Engineer: The surface this binder covers is a patch of strands, loops and helix residues, mixing charged groups and histidines with aromatic rings. It belongs to bis(5'-nucleosyl)-tetraphosphatase [asymmetrical] from Mycoplasmatota.

The target sequence is: MKYEKSCGAIVLKNIESKLYVLLVQQTAGHWTFPKGHVEKNETEIETALREVKEETNVDIEILEGFREKNVYSPFFNISKEVIFFLGKPINFDLKNRPGEIDVVEWVLVNDALINKITHDANRKILQKAVDFYINNYWKYDK

The starting minibinder, 66 residues long, is: MIEEAEKRFKKFIKLLKKSDSLNDFDNVVEVMLFILEKTKSEEIKELVEKYLKIVEELYMKLKAKQ

This is the structural model for those sequences.
């Protein structure tokens, strides 16, 4: 069994008691969180920070206590993990990565949960991230 | 439409043949597996499976070079 790993982040910002999530539209056409392959000698968090910066131009602070994953098999004998951390933005200057990311956008969480995110597994992880954020950070980040 | 889907998959193959990025492969596979999961058309399922084998061959060639 061969293993592949990607890391990224669910990036939330609170504006006037409304939550927004940072989403990207990949050139292949689907909407997801920013993420990518772990490179040689990177930690999971280093990968998440780098990929969010490369794909969206956003620097983030990782919020403690949240780490969720999706696991799937892209090909026979390959198991793929995608690890997501929770982050908050340090800057707001969005810029897509040409050739890989067509659109970068702040999306209202309710819209992301209902229809914008392509894969059900990512909607489920977003719901977990929102619940975690509200329970652990929302009171302190207003 | 089967014709529109195959046109899209041919574009994916063209992209992947020029790519050195594992992220590009991940993105294409994610879309194709989504289509495979959601479609009720046996014709679309067969088309996706055909093109996923081509994607796998390209992926293995890239991995062998890295």
């Amino acid at each position: 069994m061969k293993y592949e790993k990607s890391c990224g982040a669910i990036v939330l910002k609170n504006i006037e008691s409304k939550l927004y999530v940072l989403l990207v539209q990949q050139t292949a056409g689907h909407w997801t969180f920013p993420k990518g392959h772990v490179e040689k000698n990177e930690t999971e968090i280093e990968t998440a920070l780098r990929e969010v910066k490369e794909e969206t131009n956003v620097d983030i602070e990782i919020l403690e206590g949240f780490r969720e994953k999706n696991v799937y098999s892209p090909f026979f004998n390959i198991s793929k993990e995608v690890i997501f951390f929770l982050g908050k933005p340090i800057n707001f200057d969005l810029k897509n990565r040409p050739g890989e990311i067509d659109v970068v956008e702040w999306v209202l969480v309710n819209d992301a949960l209902i229809n914008k995110i392509t894969h059900d597994a990512n909607r489920k992880i977003l719901q977990k991230a929102v619940d975690f954020y509200i329970n652990n950070y929302w009171k302190y980040d207003k | 439409m089967i014709e529109e889907a195959e046109k899209r998959f041919k574009k994916f193959i063209k992209l992947l043949k020029k790519s050195d990025s594992l992220n590009d492969f991940d993105n294409v596979v994610e879309v194709m597996l989504f289509i495979l999961e959601k479609t009720k058309s046996e014709e679309i399922k067969e088309l996706v499976e055909k093109y996923l084998k081509i994607v796998e061959e390209l992926y293995m060639k890239l991995k062998a070079k890295q």

Analyst: Every structure and outcome here is computed rather than measured. Each variant is compared with the parent, the best design so far.

Engineer: Binder Asn23, in helix 2, touches target Gly36 and hydrogen-bonds to Glu51 and the His37 backbone. Is leucine in its place predicted to at least match the parent?

Analyst: No, it falls far short, with no reliable bound arrangement. Leucine's side chain cannot make those hydrogen bonds, which probably explains the loss.

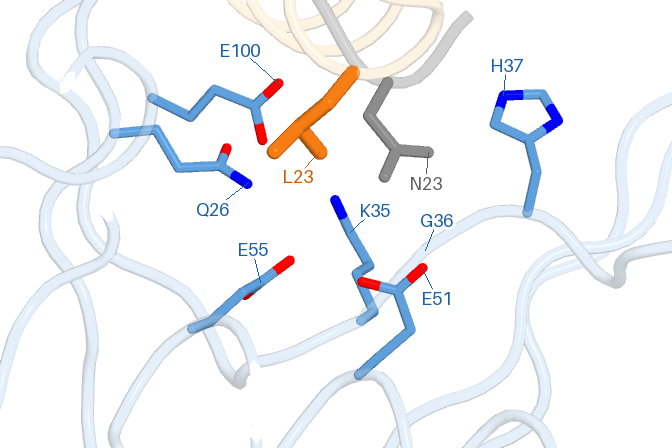
Leucine (orange) in place of Asn23 (gray), with target residues including Gly36, His37 and Glu51 in blue. These views use one predicted model apiece and draw its polar contacts as dashes; the text goes by what most predictions agree on, which may be fewer bonds.

Engineer: Binder Phe34, in helix 2, rests against target Thr118 and His119. Does serine there gain or lose predicted affinity?

Analyst: It loses affinity. Serine only grazes His119, and other contacts go, including binder Lys38's salt bridge to target Asp120. A large ring seems to help seat the helix.

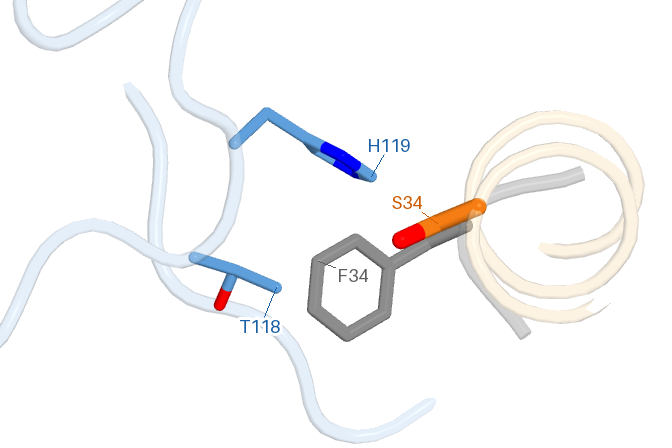
Serine in place of Phe34, beside target Thr118 and His119.

Engineer: Binder Asp26, in helix 2, touches and hydrogen-bonds to target His37 and forms a salt bridge with Lys80. Would asparagine there alter predicted binding?

Analyst: Yes, it is much weaker, with no dependable placement. Asparagine is similar in size but neutral, suggesting that the charge matters.

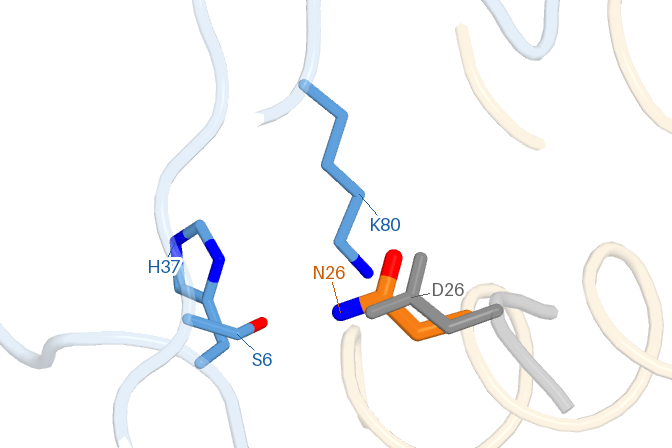
Asparagine in place of Asp26, with target Ser6, His37 and Lys80.

Engineer: Binder Glu30, in helix 2, hydrogen-bonds to target His30, forms a salt bridge with Lys35 and has a backbone hydrogen bond with His119. With leucine there, is the modelled complex more or less stable?

Analyst: Less stable. Leucine meets target Tyr72, and binder Ser21 and Asn23 gain hydrogen bonds to target Glu100, but these apparently cannot repay the lost glutamate contacts.

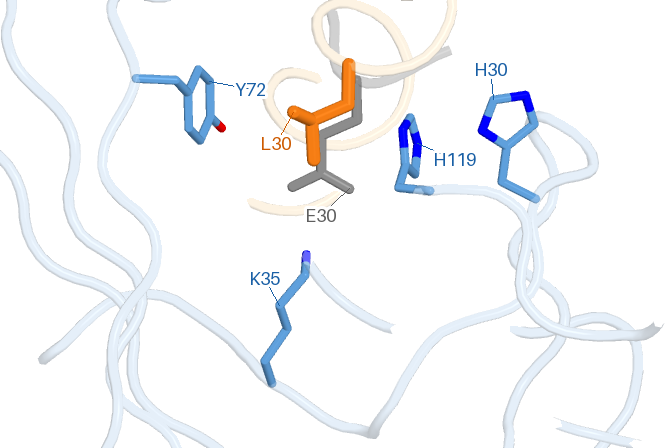
Leucine in place of Glu30, with target His30, Lys35, Tyr72 and His119.

Engineer: Is aspartate in place of binder Glu30, the partner of target His30, Lys35 and His119, expected to equal or beat the parent?

Analyst: No, it falls far below. It keeps the Lys35 salt bridge and hydrogen-bonds to target Tyr72, but loses the hydrogen bonds with His30 and His119. Reach probably matters, though the contacts don't explain why it fares worse than leucine.

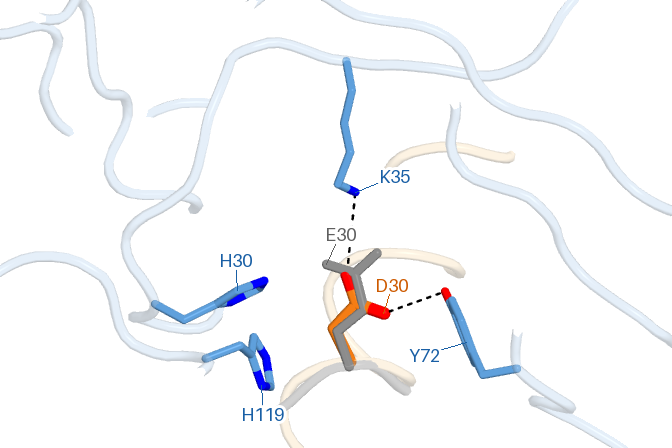
Aspartate in place of Glu30, with target His30, Lys35, Tyr72 and His119.

Engineer: Binder Val55, in helix 3, touches target Phe75. Does alanine there raise or lower predicted affinity?

Analyst: Neither. Alanine still meets the ring, so the extra bulk seems dispensable. The parent keeps valine.

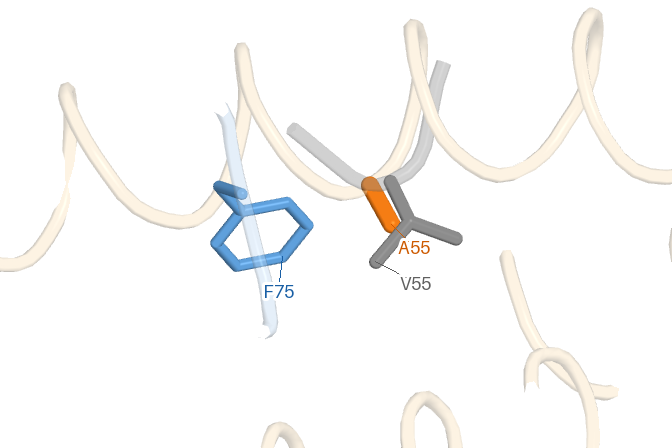
Alanine in place of Val55, beside target Phe75.

Engineer: Would glutamate in place of binder Asp26, which holds target His37 and Lys80, change the computed binding?

Analyst: Yes, it weakens greatly, and no trustworthy complex emerges. The charge is unchanged, so the added length probably fits poorly.

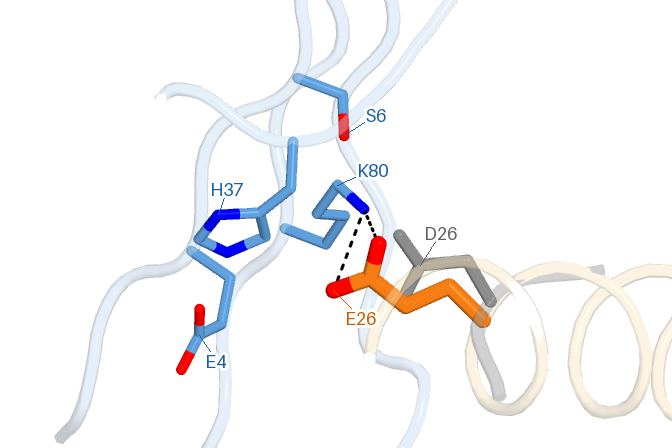
Glutamate in place of Asp26, with target Glu4, Ser6, His37 and Lys80.

Engineer: Binder Leu52, in helix 3, only brushes target Phe75. Does isoleucine there make the predicted complex more or less stable?

Analyst: About equally stable. Isoleucine contacts the ring more fully, apparently to little benefit, and leucine stays.

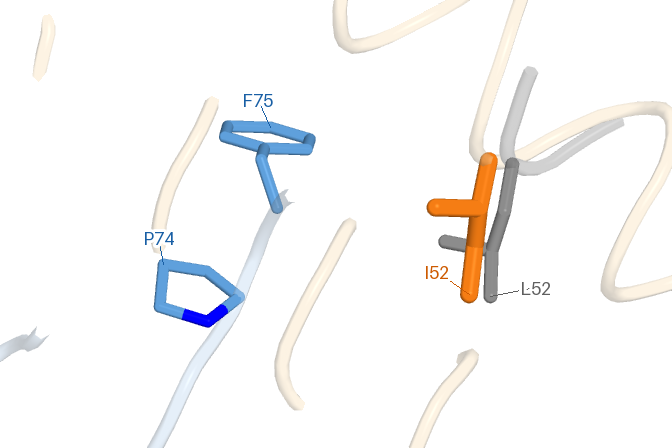
Isoleucine in place of Leu52, with target Pro74 and Phe75.

Engineer: With lysine in place of binder Glu30, which pairs with target Lys35, does predicted binding clear the parent's bar?

Analyst: No, it misses widely, and the binder has no reliable position. A positive charge beside Lys35 probably turns attraction into repulsion.

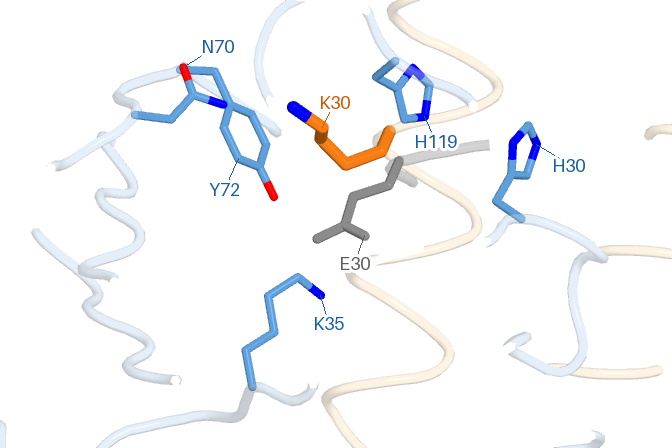
Lysine in place of Glu30, with target His30, Lys35 and His119.

Engineer: Binder Glu56, in helix 3, lies against target Phe75. Is isoleucine there expected to gain or lose affinity?

Analyst: It loses affinity. Isoleucine still touches Phe75, and contacts appear between binder Leu33 and target Pro74, and binder Tyr59 and target Glu4. These don't explain the loss.

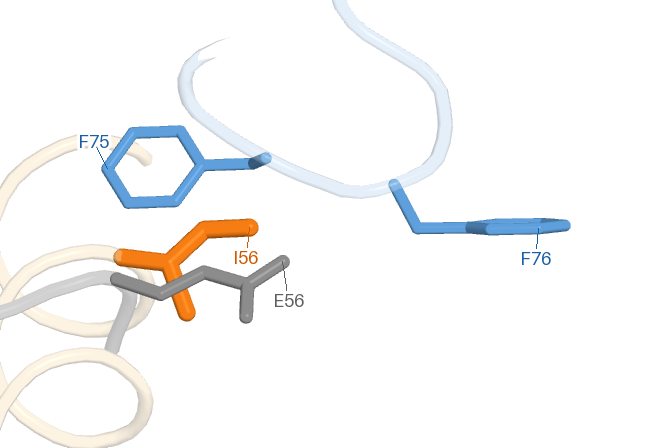
Isoleucine in place of Glu56, with target Phe75 and Phe76.

Engineer: Would threonine in place of binder Asp26, the link to target His37 and Lys80, leave modelled binding any different?

Analyst: Yes, far weaker, without a convincing docked structure. Threonine can hydrogen-bond, but presumably cannot stand in for a carboxylate beside Lys80.

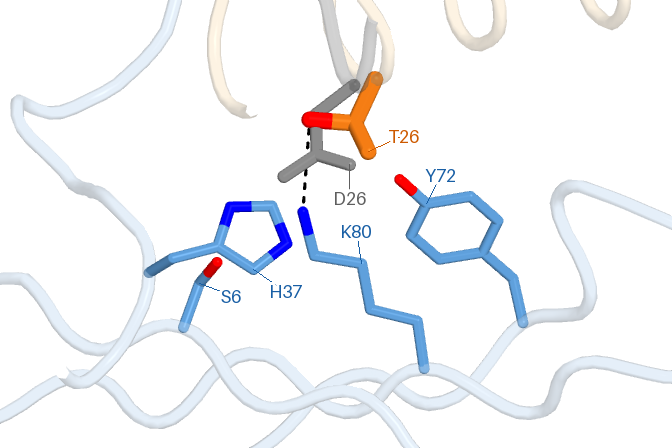
Threonine in place of Asp26, with target Ser6, His37, Tyr72 and Lys80.

Engineer: Binder Leu22, in helix 2, leans on target His37. With lysine there, is the computed complex more or less stable?

Analyst: About as stable. Lysine also lies against His37, perhaps using its hydrocarbon stem as leucine would. The replacement is not kept.

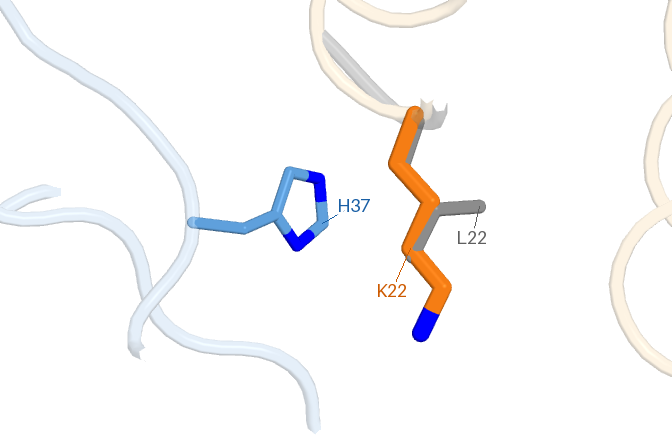
Lysine in place of Leu22, beside target His37.

Engineer: Binder Asn27, in helix 2, touches target Gln26 and His30 and hydrogen-bonds to Gln26. Is glutamine there predicted to at least match the parent?

Analyst: Yes, and it surpasses it, becoming the new parent. Glutamine touches target Gln26 and Ala28, and trades the old hydrogen bond for bonds to the backbone of Thr27, Ala28 and Glu100. The extra methylene probably brings its amide within reach of those loops.

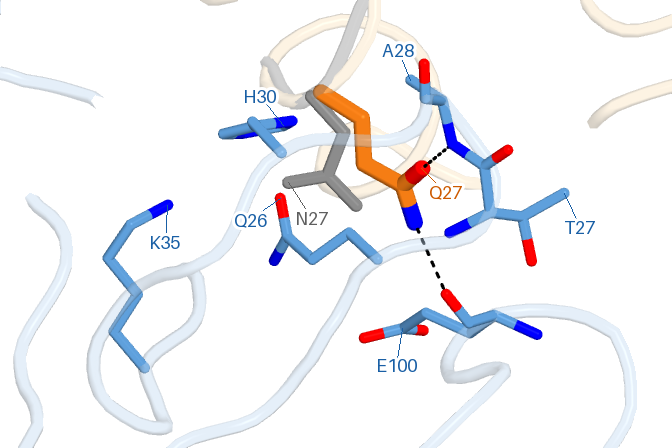
Glutamine in place of Asn27, with target Gln26, Thr27, Ala28 and Glu100.

Engineer: On that parent, does leucine in place of binder Asp26, the partner of target His37 and Lys80, gain or lose predicted affinity?

Analyst: It loses a great deal, and its placement is uncertain. The likely cause is that leucine supplies neither the hydrogen bond nor the salt bridge.

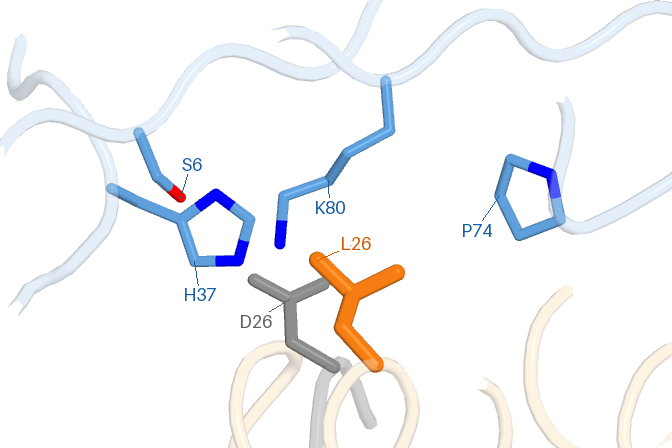
Leucine in place of Asp26, with target Ser6, His37, Pro74 and Lys80.

Engineer: Would tyrosine in place of binder Glu30, which engages target His30, Lys35 and His119, shift predicted binding?

Analyst: Yes, it is much weaker. Tyrosine rests against target Tyr72 and His119, but the Lys35 salt bridge goes, as does binder Lys38's to target Asp120. Aromatic contact seems a poor substitute for charge pairing here.

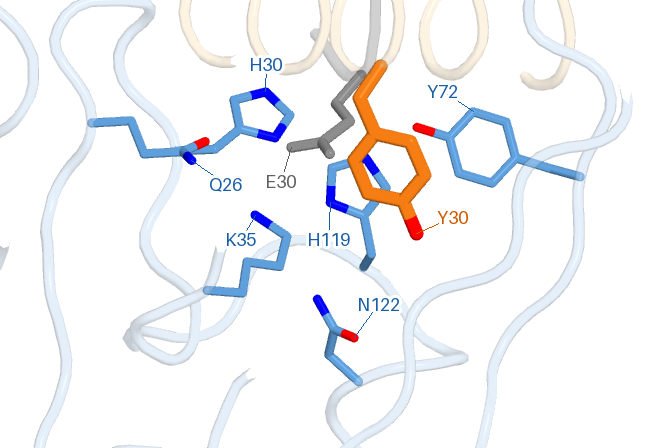
Tyrosine in place of Glu30, with target His30, Lys35, Tyr72 and His119.

Engineer: With arginine in place of binder Glu30, next to target His30 and Lys35, is the modelled complex more or less stable?

Analyst: Far less stable, with no credible binding mode. As with lysine, the positive charge probably conflicts with Lys35.

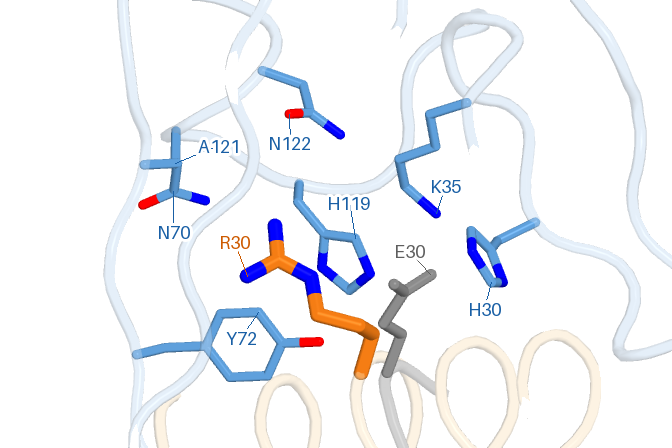
Arginine in place of Glu30, with target His30, Lys35 and His119.

Engineer: Is valine in place of binder Asp26, which bonds to target His37 and Lys80, expected to meet the parent's standard?

Analyst: No, it falls far short and finds no dependable seat. A branched, nonpolar group presumably leaves both polar partners unsatisfied.

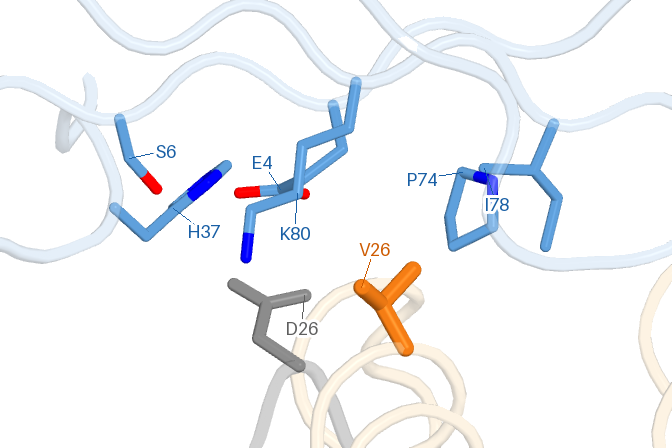
Valine in place of Asp26, with target Ser6, His37 and Lys80.

Engineer: Binder Asp24, in helix 2, sits near target Glu100, which is also negative. Does leucine there gain or lose predicted affinity?

Analyst: It gains affinity, and this variant becomes the parent. Leucine only skims target Gly99, while binder Ser21 gains a hydrogen bond to Glu100 and binder Glu37 no longer sits close to target Asp120. Relief of repulsion is a likelier cause than new packing.

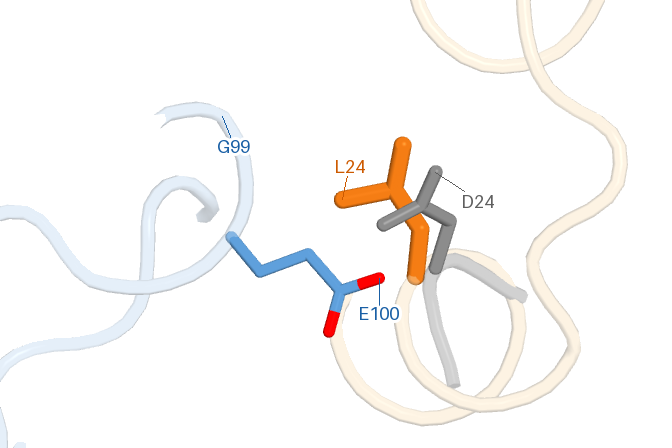
Leucine in place of Asp24, with target Gly99 and Glu100.

Engineer: Would tyrosine in place of binder Phe34, which covers target Thr118 and His119, make any difference to computed binding?

Analyst: Essentially none. Tyrosine keeps both contacts, and binder Asp26 adds a hydrogen bond to target Ser6. Given the serine result, the ring seems to be what counts. Phenylalanine stays.

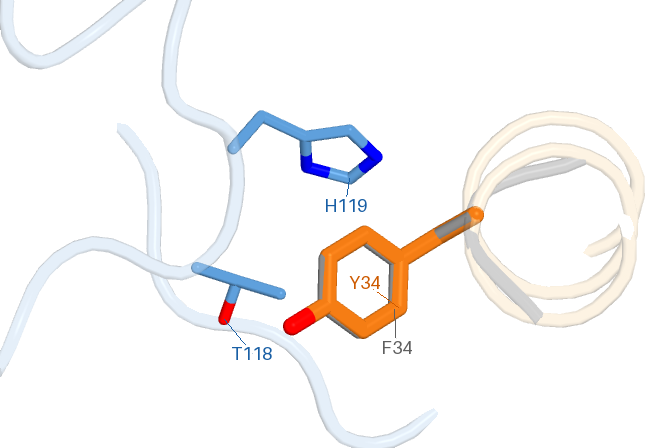
Tyrosine in place of Phe34, beside target Thr118 and His119.

Engineer: Which design comes out best overall?

Analyst: The one with glutamine in place of Asn27 and leucine in place of Asp24. It is predicted to bind far better than the start, with a confidently modelled interface.

Its sequence is: MIEEAEKRFKKFIKLLKKSDSLNLFDQVVEVMLFILEKTKSEEIKELVEKYLKIVEELYMKLKAKQ

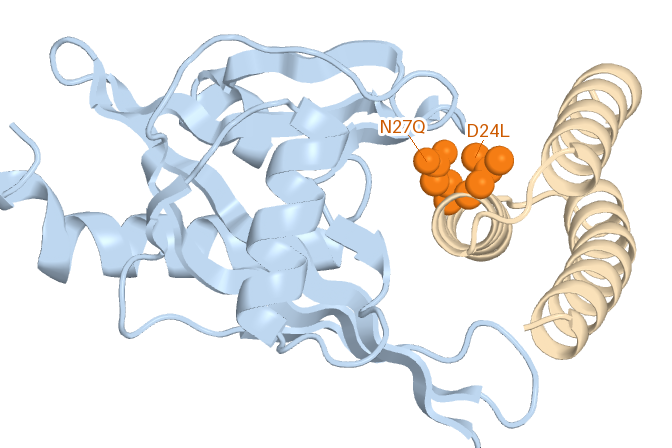
The final complex, with the target pale blue, the binder pale orange, and the changed side chains, Leu24 and Gln27, as orange spheres.

Engineer: What does this target want from a binder?

Analyst: The predictions favor precisely fitted polar side chains along binder helix 2: Asn23 for target Glu51 and the His37 backbone, Asp26 for target His37 and Lys80, and Glu30 for target His30, Lys35 and His119. Both acids appear to need their length as well as their charge. Binder Gln27 reaches the target's loop backbones, and an aromatic ring at binder position 34 suits target Thr118 and His119.

Binder positions 22, 52 and 55 each tolerate the replacement tried, while position 56 favors glutamate over isoleucine, so more hydrophobic contact is no sure gain. The predictions argue against leucine at binder position 23, serine at 34, an acid at 24 facing target Glu100, and any resizing or neutralizing of the acids at 26 and 30, or a positive charge at 30.